Scientist: The target is the Clp protease ClpB from Gammaproteobacteria, possibly just one domain of it: MEHPLDVSQLEPPEPMERILGKLDELKAGDFLSVTHRREPFPLYPLIEQDGFRWRCIEESPALFRIYIWRVHDLRAEQLIP

The starting design is an antibody Fv: VH: QVQLQESGPGLVKPSETLSVTCTVSGGSVNNKYAEWGWIRQPPGKGLEWIGSIDYSGSTYYNPSLKSRVTISVDTSKNQFSLKLSSVTAADTAVYYCARIFSYYSKLSGRYYQGPIYHWGQGTLVTVSS VL: DIQMTQSPSTLSASVGDSVTITCRASQSISDNLAWYQQKPGKAPKLLIYKASYLQSGVPSRFSGSGSGTEFTLTISSLQPDDFATYYCQQYYSALLTFGQGTKLEIK

Modelled complex:
Amino acid sequence: MEHPLDVSQLEPPEPMERILGKLDELKAGDFLSVTHRREPFPLYPLIEQDGFRWRCIEESPALFRIYIWRVHDLRAEQLIP
Amino acid sequence: QVQLQESGPGLVKPSETLSVTCTVSGGSVNNKYAEWGWIRQPPGKGLEWIGSIDYSGSTYYNPSLKSRVTISVDTSKNQFSLKLSSVTAADTAVYYCARIFSYYSKLSGRYYQGPIYHWGQGTLVTVSS
Amino acid sequence: DIQMTQSPSTLSASVGDSVTITCRASQSISDNLAWYQQKPGKAPKLLIYKASYLQSGVPSRFSGSGSGTEFTLTISSLQPDDFATYYCQQYYSALLTFGQGTKLEIK
């Protein structure tokens, strides 16, 4: 199941805190769909260490979609657009 | 938005203990992604890191001050505090409280720090007889 | 601990100039470097984190670069509001350290 999270209007470090909090709750078969105003490169090493993968798409200038799911969660991975 | 406000006595006598409290608003002091810190700046001088306390209660003190520093958290008041013992005139400074991003990875066992995102306005503490 | 050395200590420039401030670490800190701006009587304000990422609300004329031991803050087309003191700070170690500061003065 897709869980949307829009952090595009939040100021650092709030986007990172919200994303990490949601990932802590993420269930098997689900993925997080983040809306952000820039690619959150500082986030990636942190979530990688906690067993997550991601795919970032720049949908337009200053509009980024980041899909995040657990490593080895094949059900969630198959749902990633 | 998180806001930080220092409060303290303004004047402390030599050899006594300097005590400053930071009140957190717009968020909880009990935040697993936050580390709470203290920085000081003597008049006309640069910034000096004093120390910090993380979500686990672990403290990280400047080695040059470590024997005199205690940082603590009071979750019931949403505050954290600095105590600096045995002060001298060299401890006269503006004292800032700070919020630092902090992240602990359960999987790797590693600790990650970010920069200081929020500073208090600062409070001058003068050490004078 | 990790020592941070800034240069120059004082820099004089005119509105419209471009300036560069340098920060050197005594050992590699990867990209774990922040830049702060401080005006007289005010708390420091975060400008740049992870060496090159602008904090929200910071004008694009500010830019940062570097990794390892050498870092720069560049301010293009100086505005009157930019005359302040600038500090670098490493956060690679839990024992955070600041550079000694660079005062940017109007010529």

How does it sit?

Colleague: All structures and binding effects here are model predictions, so experiments might show something different. Numbering is sequential along each chain; I mark antibody residues VH or VL and leave target residues bare.

VH covers a helical surface. VH Y33 lies against E17 and L20, VH F101 against M16, L20 and L46, and VH Y103 reaches D50. VH K32 and VH R99 form salt bridges with D24 and E17. VH Y117 rests on P12 and P13, while CDR-L2 of VL meets E11, P12, R37, R38, F41 and P42.

Scientist: What happens to predicted affinity with VH F101L plus VH L107A?

Colleague: It falls sharply. In CDR-H3, VH F101 covers a hydrophobic patch and VH L107 touches Q49 and D50. Shrinking both probably removes packing, but this candidate has no reliable pose, and their effects can't be separated.

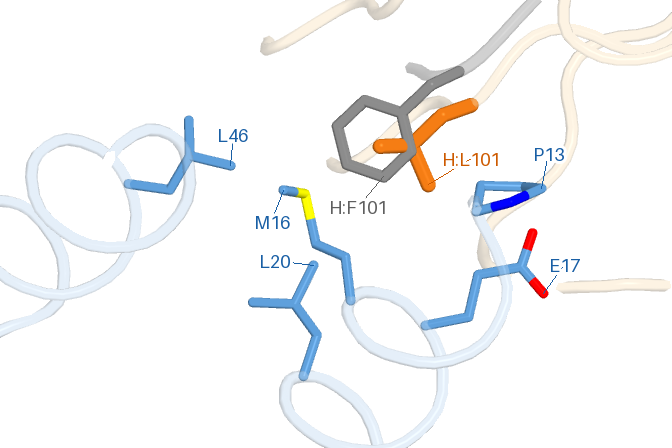
VH F101L near M16, L20 and L46, with the old side chain gray, the new one orange and target residues blue. Here and below, any dashes link polar atoms that lie close in one sampled model; a bond that most other predictions lack is treated as absent in the text.

Scientist: Is the VL Y53F candidate going to bind worse?

Colleague: No, about equally in the predictions. This CDR-L2 ring keeps F41 but loses contact with P42. The hydroxyl seems dispensable in this setting, and the starting design remains the parent sequence.

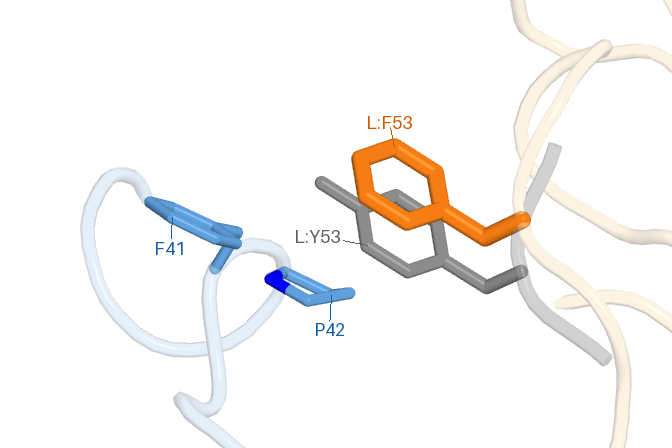
VL Y53F beside F41 and P42.

Scientist: Does VL S56D make the association less stable?

Colleague: No, predicted stability is about the same. The CDR-L2 serine hydrogen-bonds to E11 and R37. Aspartate instead touches P12 and forms a salt bridge with R38, but sits near the like charge of E11, and VL Y53 slips off P42. Gains and costs may cancel.

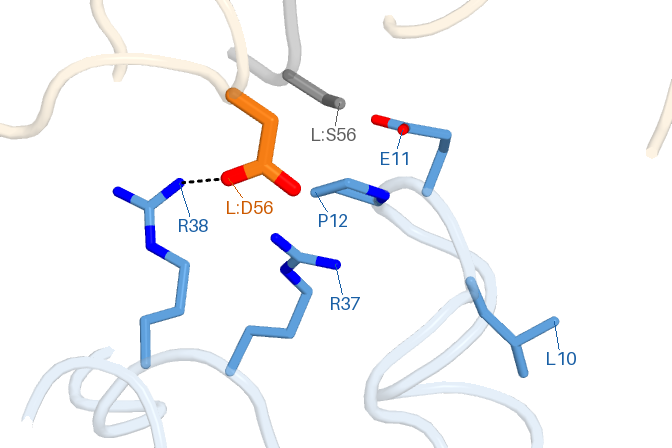
VL S56D among E11, P12, R37 and R38.

Scientist: If VH Y33N and VH F101I were the only differences from the parent sequence, would binding remain the same?

Colleague: No, it is predicted to decrease greatly. Both original rings, one in CDR-H1 and one in CDR-H3, lean on L20. Removing them plausibly strips its cover, though the new arrangement is too uncertain to describe.

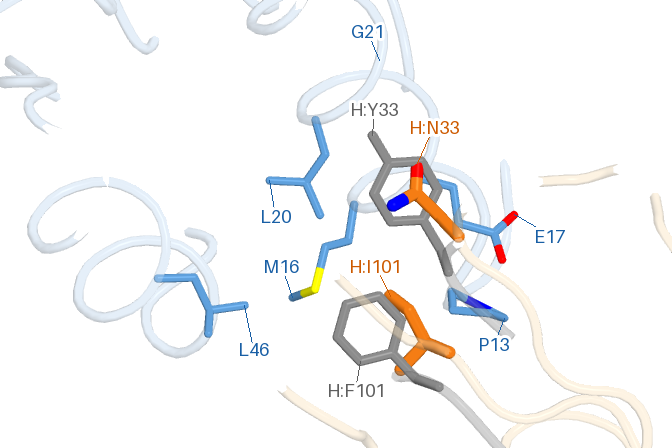
VH Y33N and VH F101I near M16, E17, L20 and L46.

Scientist: Is VL S56I worse at binding than the parent sequence?

Colleague: No, they're predicted to be comparable. Isoleucine trades the serine's hydrogen bonds for packing against P12, R37 and R38, apparently an even exchange.

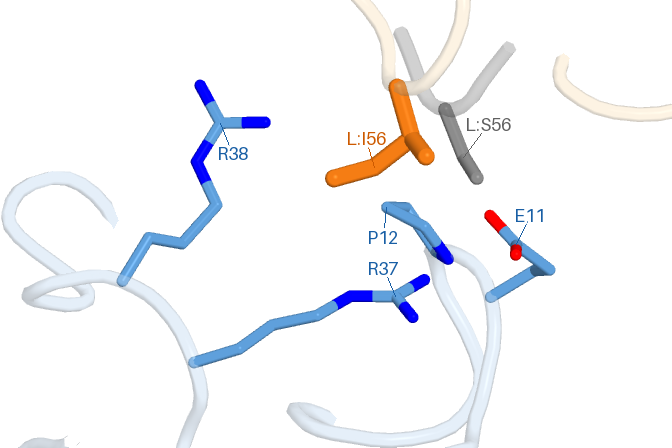
VL S56I with E11, P12, R37 and R38.

Scientist: Describe the effect of VH F101Y.

Colleague: Predicted affinity falls. The ring survives, but gains a hydroxyl where phenylalanine meets M16, L20 and L46. Burying a polar group there may be costly, although there is no trustworthy pose to confirm it. The starting design is still the parent sequence.

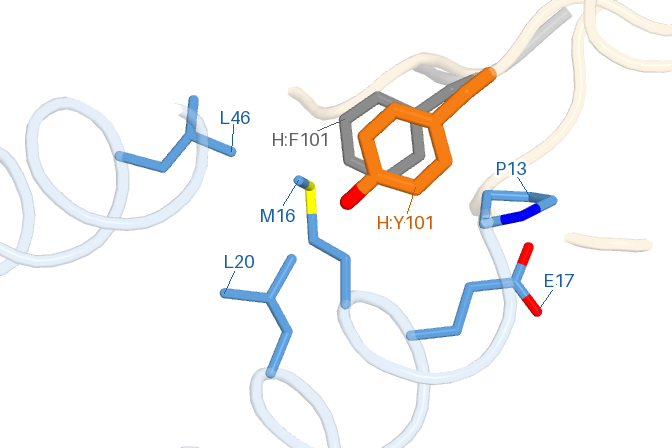
VH F101Y facing M16, L20 and L46.

Scientist: Will VH R99K together with VL Q55N bind worse?

Colleague: No, better, by prediction. Lysine preserves the CDR-H3 salt bridge to E17, while the shorter asparagine in CDR-L2 only grazes P12, which glutamine rests against. VL S56 picks up P12 and loses its hydrogen bond to R37, and the VH K106 backbone gains one to D50. The fit may settle better, but neither mutation can be credited alone. Both enter the parent sequence.

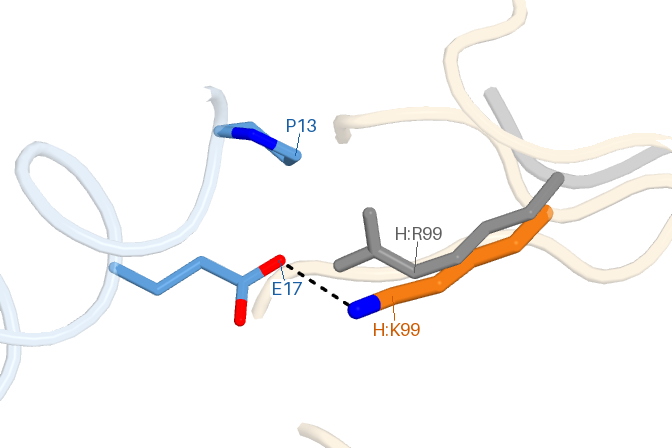
VH R99K near P13 and E17.

Scientist: Does VH S108T destabilize the complex?

Colleague: No, computed stability hardly moves. In CDR-H3, a hydrogen bond to Q49 gives way to packing against it, and the VH K106 bond to D50 disappears. Threonine's extra methyl may compensate. We keep serine.

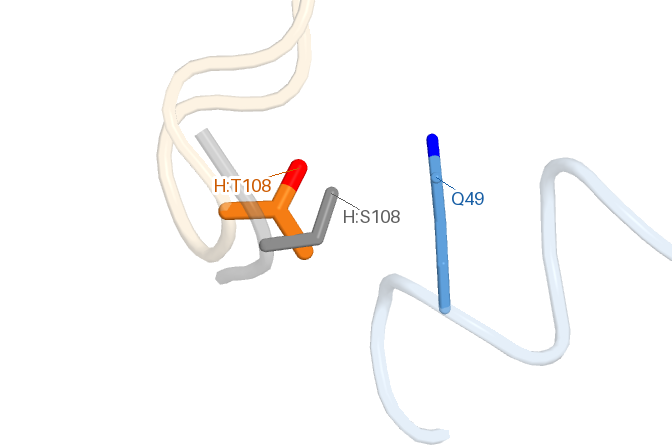
VH S108T beside Q49.

Scientist: With VH Y33I as the only difference, would binding stay the same?

Colleague: No, it is expected to decrease. Tyrosine spans E17, L20 and G21 and hydrogen-bonds to the backbone of the last two. Isoleucine reaches only E17, and the salt bridge from VH K32 to D24 also goes. Hydrophobicity without the ring's reach seems insufficient.

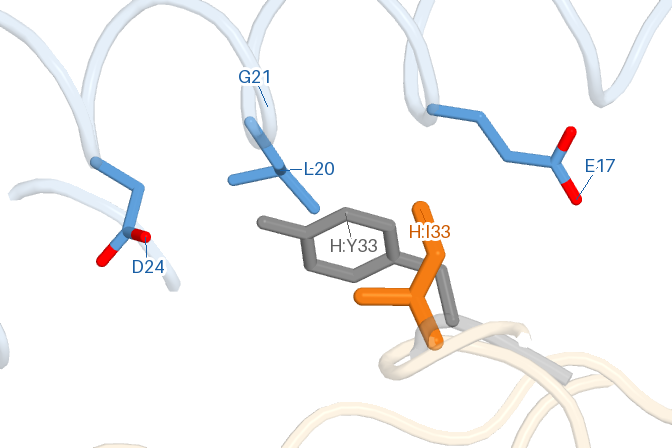
VH Y33I with E17, L20, G21 and D24.

Scientist: Is VH Y117L a worse binder than the parent sequence?

Colleague: Yes, far worse in the predictions. This CDR-H3 tyrosine lies on P12 and P13, and flat aromatic faces pack well against proline rings. Leucine lacks that face, which could explain the loss, though its placement is unresolved.

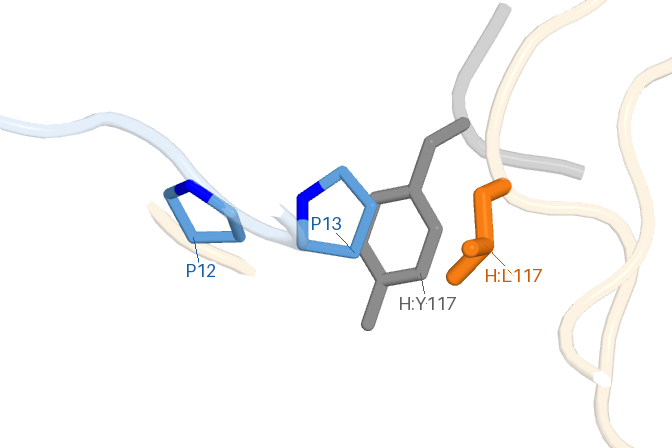
VH Y117L near P12 and P13.

Scientist: How does affinity respond to VL S56Y?

Colleague: Predicted affinity holds steady. The hydrogen bond to E11 is replaced by a ring lying against E11, P12 and R37. There seems to be room for bulk but no reward, so serine stays.

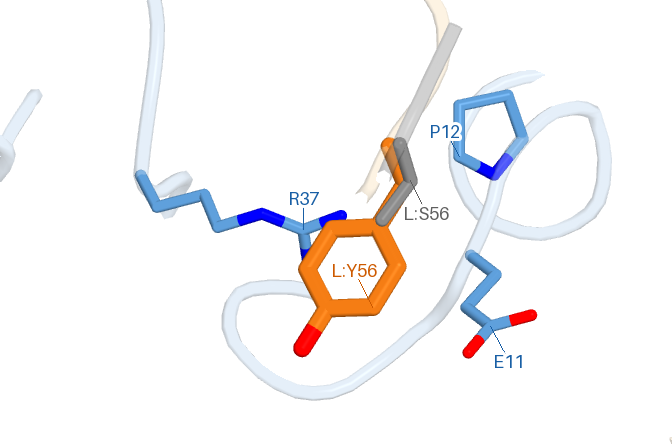
VL S56Y against E11, P12 and R37.

Scientist: Is VH Y33F with VL S56G going to bind worse?

Colleague: No, about equally, as modelled. Phenylalanine still covers E17, L20 and G21, without the bonds to their backbone. Glycine gives up the bond to E11 and merely brushes E11, P12 and R38. Unless the mutations offset each other, the ring at VH 33 matters more than its hydroxyl. Neither is retained.

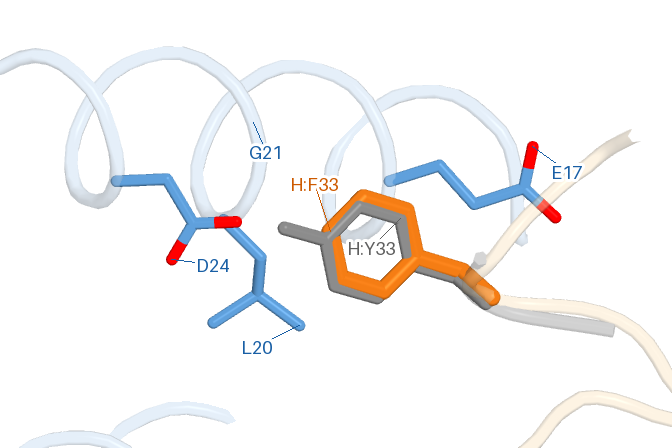
VH Y33F alongside E17, L20, G21 and D24.

Scientist: Do VH L107Q and VH S108H make the association less stable?

Colleague: No, predicted stability is much the same. Leucine's packing on D50 becomes glutamine's glancing contact with Q49 and D50. Histidine leans on Q49 where serine hydrogen-bonds, and VL S56 regains R37. This stretch of CDR-H3 looks accommodating, but the parent sequence stands.

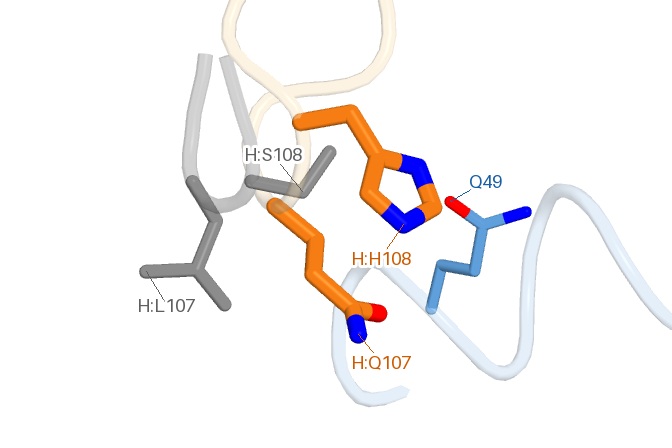
VH L107Q and VH S108H near Q49, with the old binder laid onto the new pose.

Scientist: If only VH F101N and VH Y117D differed, would binding remain the same?

Colleague: No, the prediction drops steeply. Between them, the original rings cover P12, P13, M16, E17, L20 and L46. Small polar groups probably suit that largely nonpolar surface poorly, but no dependable pose emerges, and either mutation could dominate.

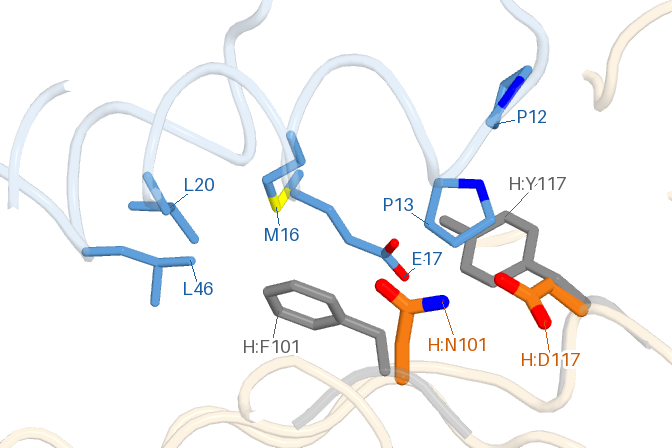
VH F101N and VH Y117D near P12, P13, M16, L20 and L46, with the candidate laid onto the earlier design's pose.

Scientist: Is VH Y117F worse at binding than the parent sequence?

Colleague: No, it's predicted to be far better. The ring stays on P12 and P13. Elsewhere, VL Y53 gains packing on R38 and hydrogen bonds to R38 and the E39 backbone. Shedding the hydroxyl may let the Fv seat more snugly, which would fit with leucine's result if the ring itself is needed. VH F117 joins the parent sequence.

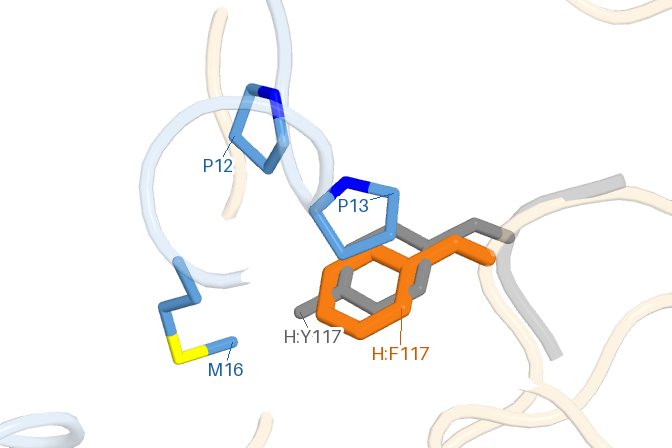
VH Y117F with P12, P13 and M16.

Scientist: What change in affinity comes with VH E35A?

Colleague: Predicted affinity rises. Neither residue at this CDR-H1 position touches the target consistently, and the only contact change is that VH Q1 leaves E11, so contacts don't explain it. Removing a negative charge near an acidic surface might help, but that is conjecture. Alanine is carried forward.

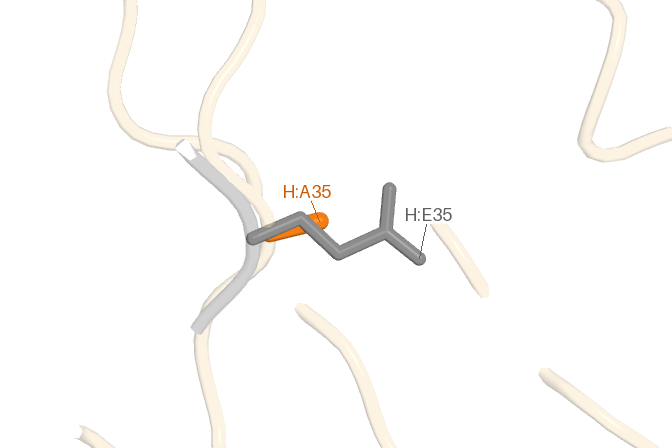
VH E35A, with no target residue close enough to draw.

Scientist: Will VH Y33N plus VL S56H bind worse?

Colleague: Yes, worse, according to the predictions. Asparagine only skims E17 and L20, losing tyrosine's cover of G21 and its hydrogen bonds to the backbone and D24. Histidine rests on E11 and P12 without serine's bonds to E11 and R37. VH F101 shifts from L20 toward P13, and VH F117 loses a contact with M16. Given the earlier tolerance at VL 56, I suspect the missing ring, though this pair doesn't isolate it.

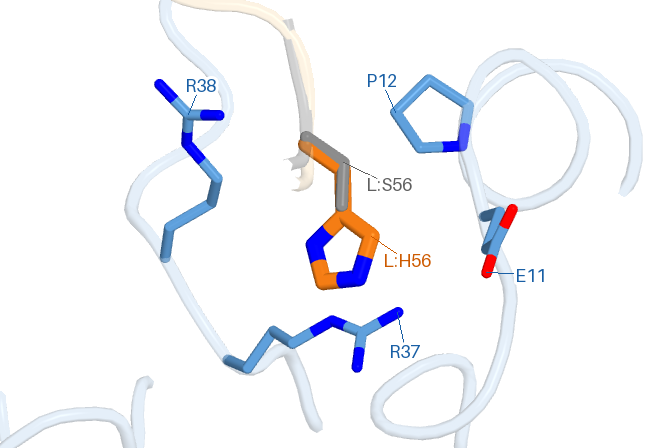
VL S56H among E11, P12, R37 and R38.

Scientist: Does VL Y53N make the association less stable?

Colleague: Yes, much less stable, by prediction. Tyrosine lies across R38, F41 and P42 and hydrogen-bonds to R38 and the E39 backbone. Asparagine keeps only P42, and VH F117 loses M16. Since phenylalanine is tolerated in the starting design, the ring probably matters most, although the hydroxyl may contribute more in this parent sequence.

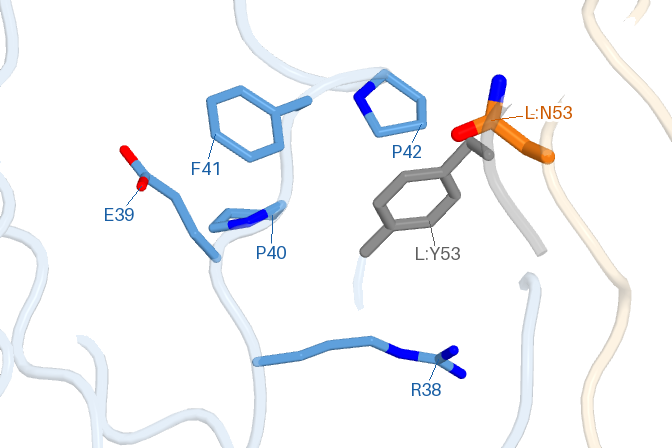
VL Y53N near R38, E39, F41 and P42.

Scientist: Which design comes out best overall?

Colleague: The one with VH E35A, VH R99K, VH Y117F and VL Q55N. It is predicted to bind far better than the start, with a confidently modelled interface: VH: QVQLQESGPGLVKPSETLSVTCTVSGGSVNNKYAAWGWIRQPPGKGLEWIGSIDYSGSTYYNPSLKSRVTISVDTSKNQFSLKLSSVTAADTAVYYCAKIFSYYSKLSGRYYQGPIFHWGQGTLVTVSS VL: DIQMTQSPSTLSASVGDSVTITCRASQSISDNLAWYQQKPGKAPKLLIYKASYLNSGVPSRFSGSGSGTEFTLTISSLQPDDFATYYCQQYYSALLTFGQGTKLEIK

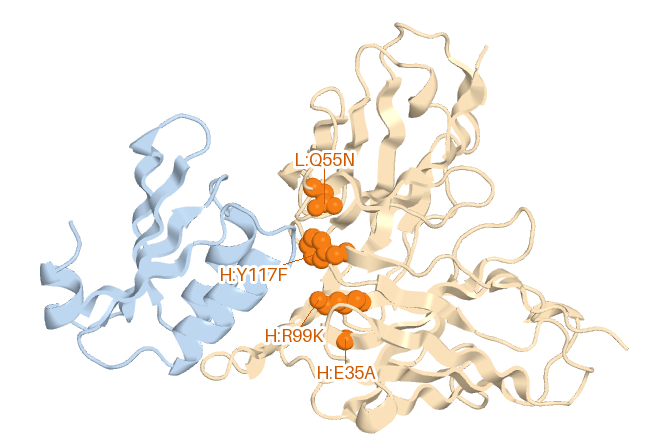
The whole final complex, with the target pale blue, the binder pale orange and side chains differing from the start as orange spheres.

Scientist: So what does this target want from a binder?

Colleague: The predictions favor aromatic rings at the main contacts: phenylalanine at VH 101 over M16, L20 and L46, phenylalanine at VH 117 over P12, P13 and M16, and tyrosine, or possibly phenylalanine, at VH 33 along E17 to G21 and at VL 53 by R38, F41 and P42.

Around them, the best design has lysines at VH 32 and VH 99 for D24 and E17, and CDR-H3 hydrogen bonds to Q49 and D50, though neither feature's necessity is tested. Alanine is favored over glutamate at VH 35. VL 56 and VH 108 accept varied side chains without predicted gain. The predictions argue against replacing the four rings with aliphatic or small polar residues, and against a ring hydroxyl at VH 101 or VH 117.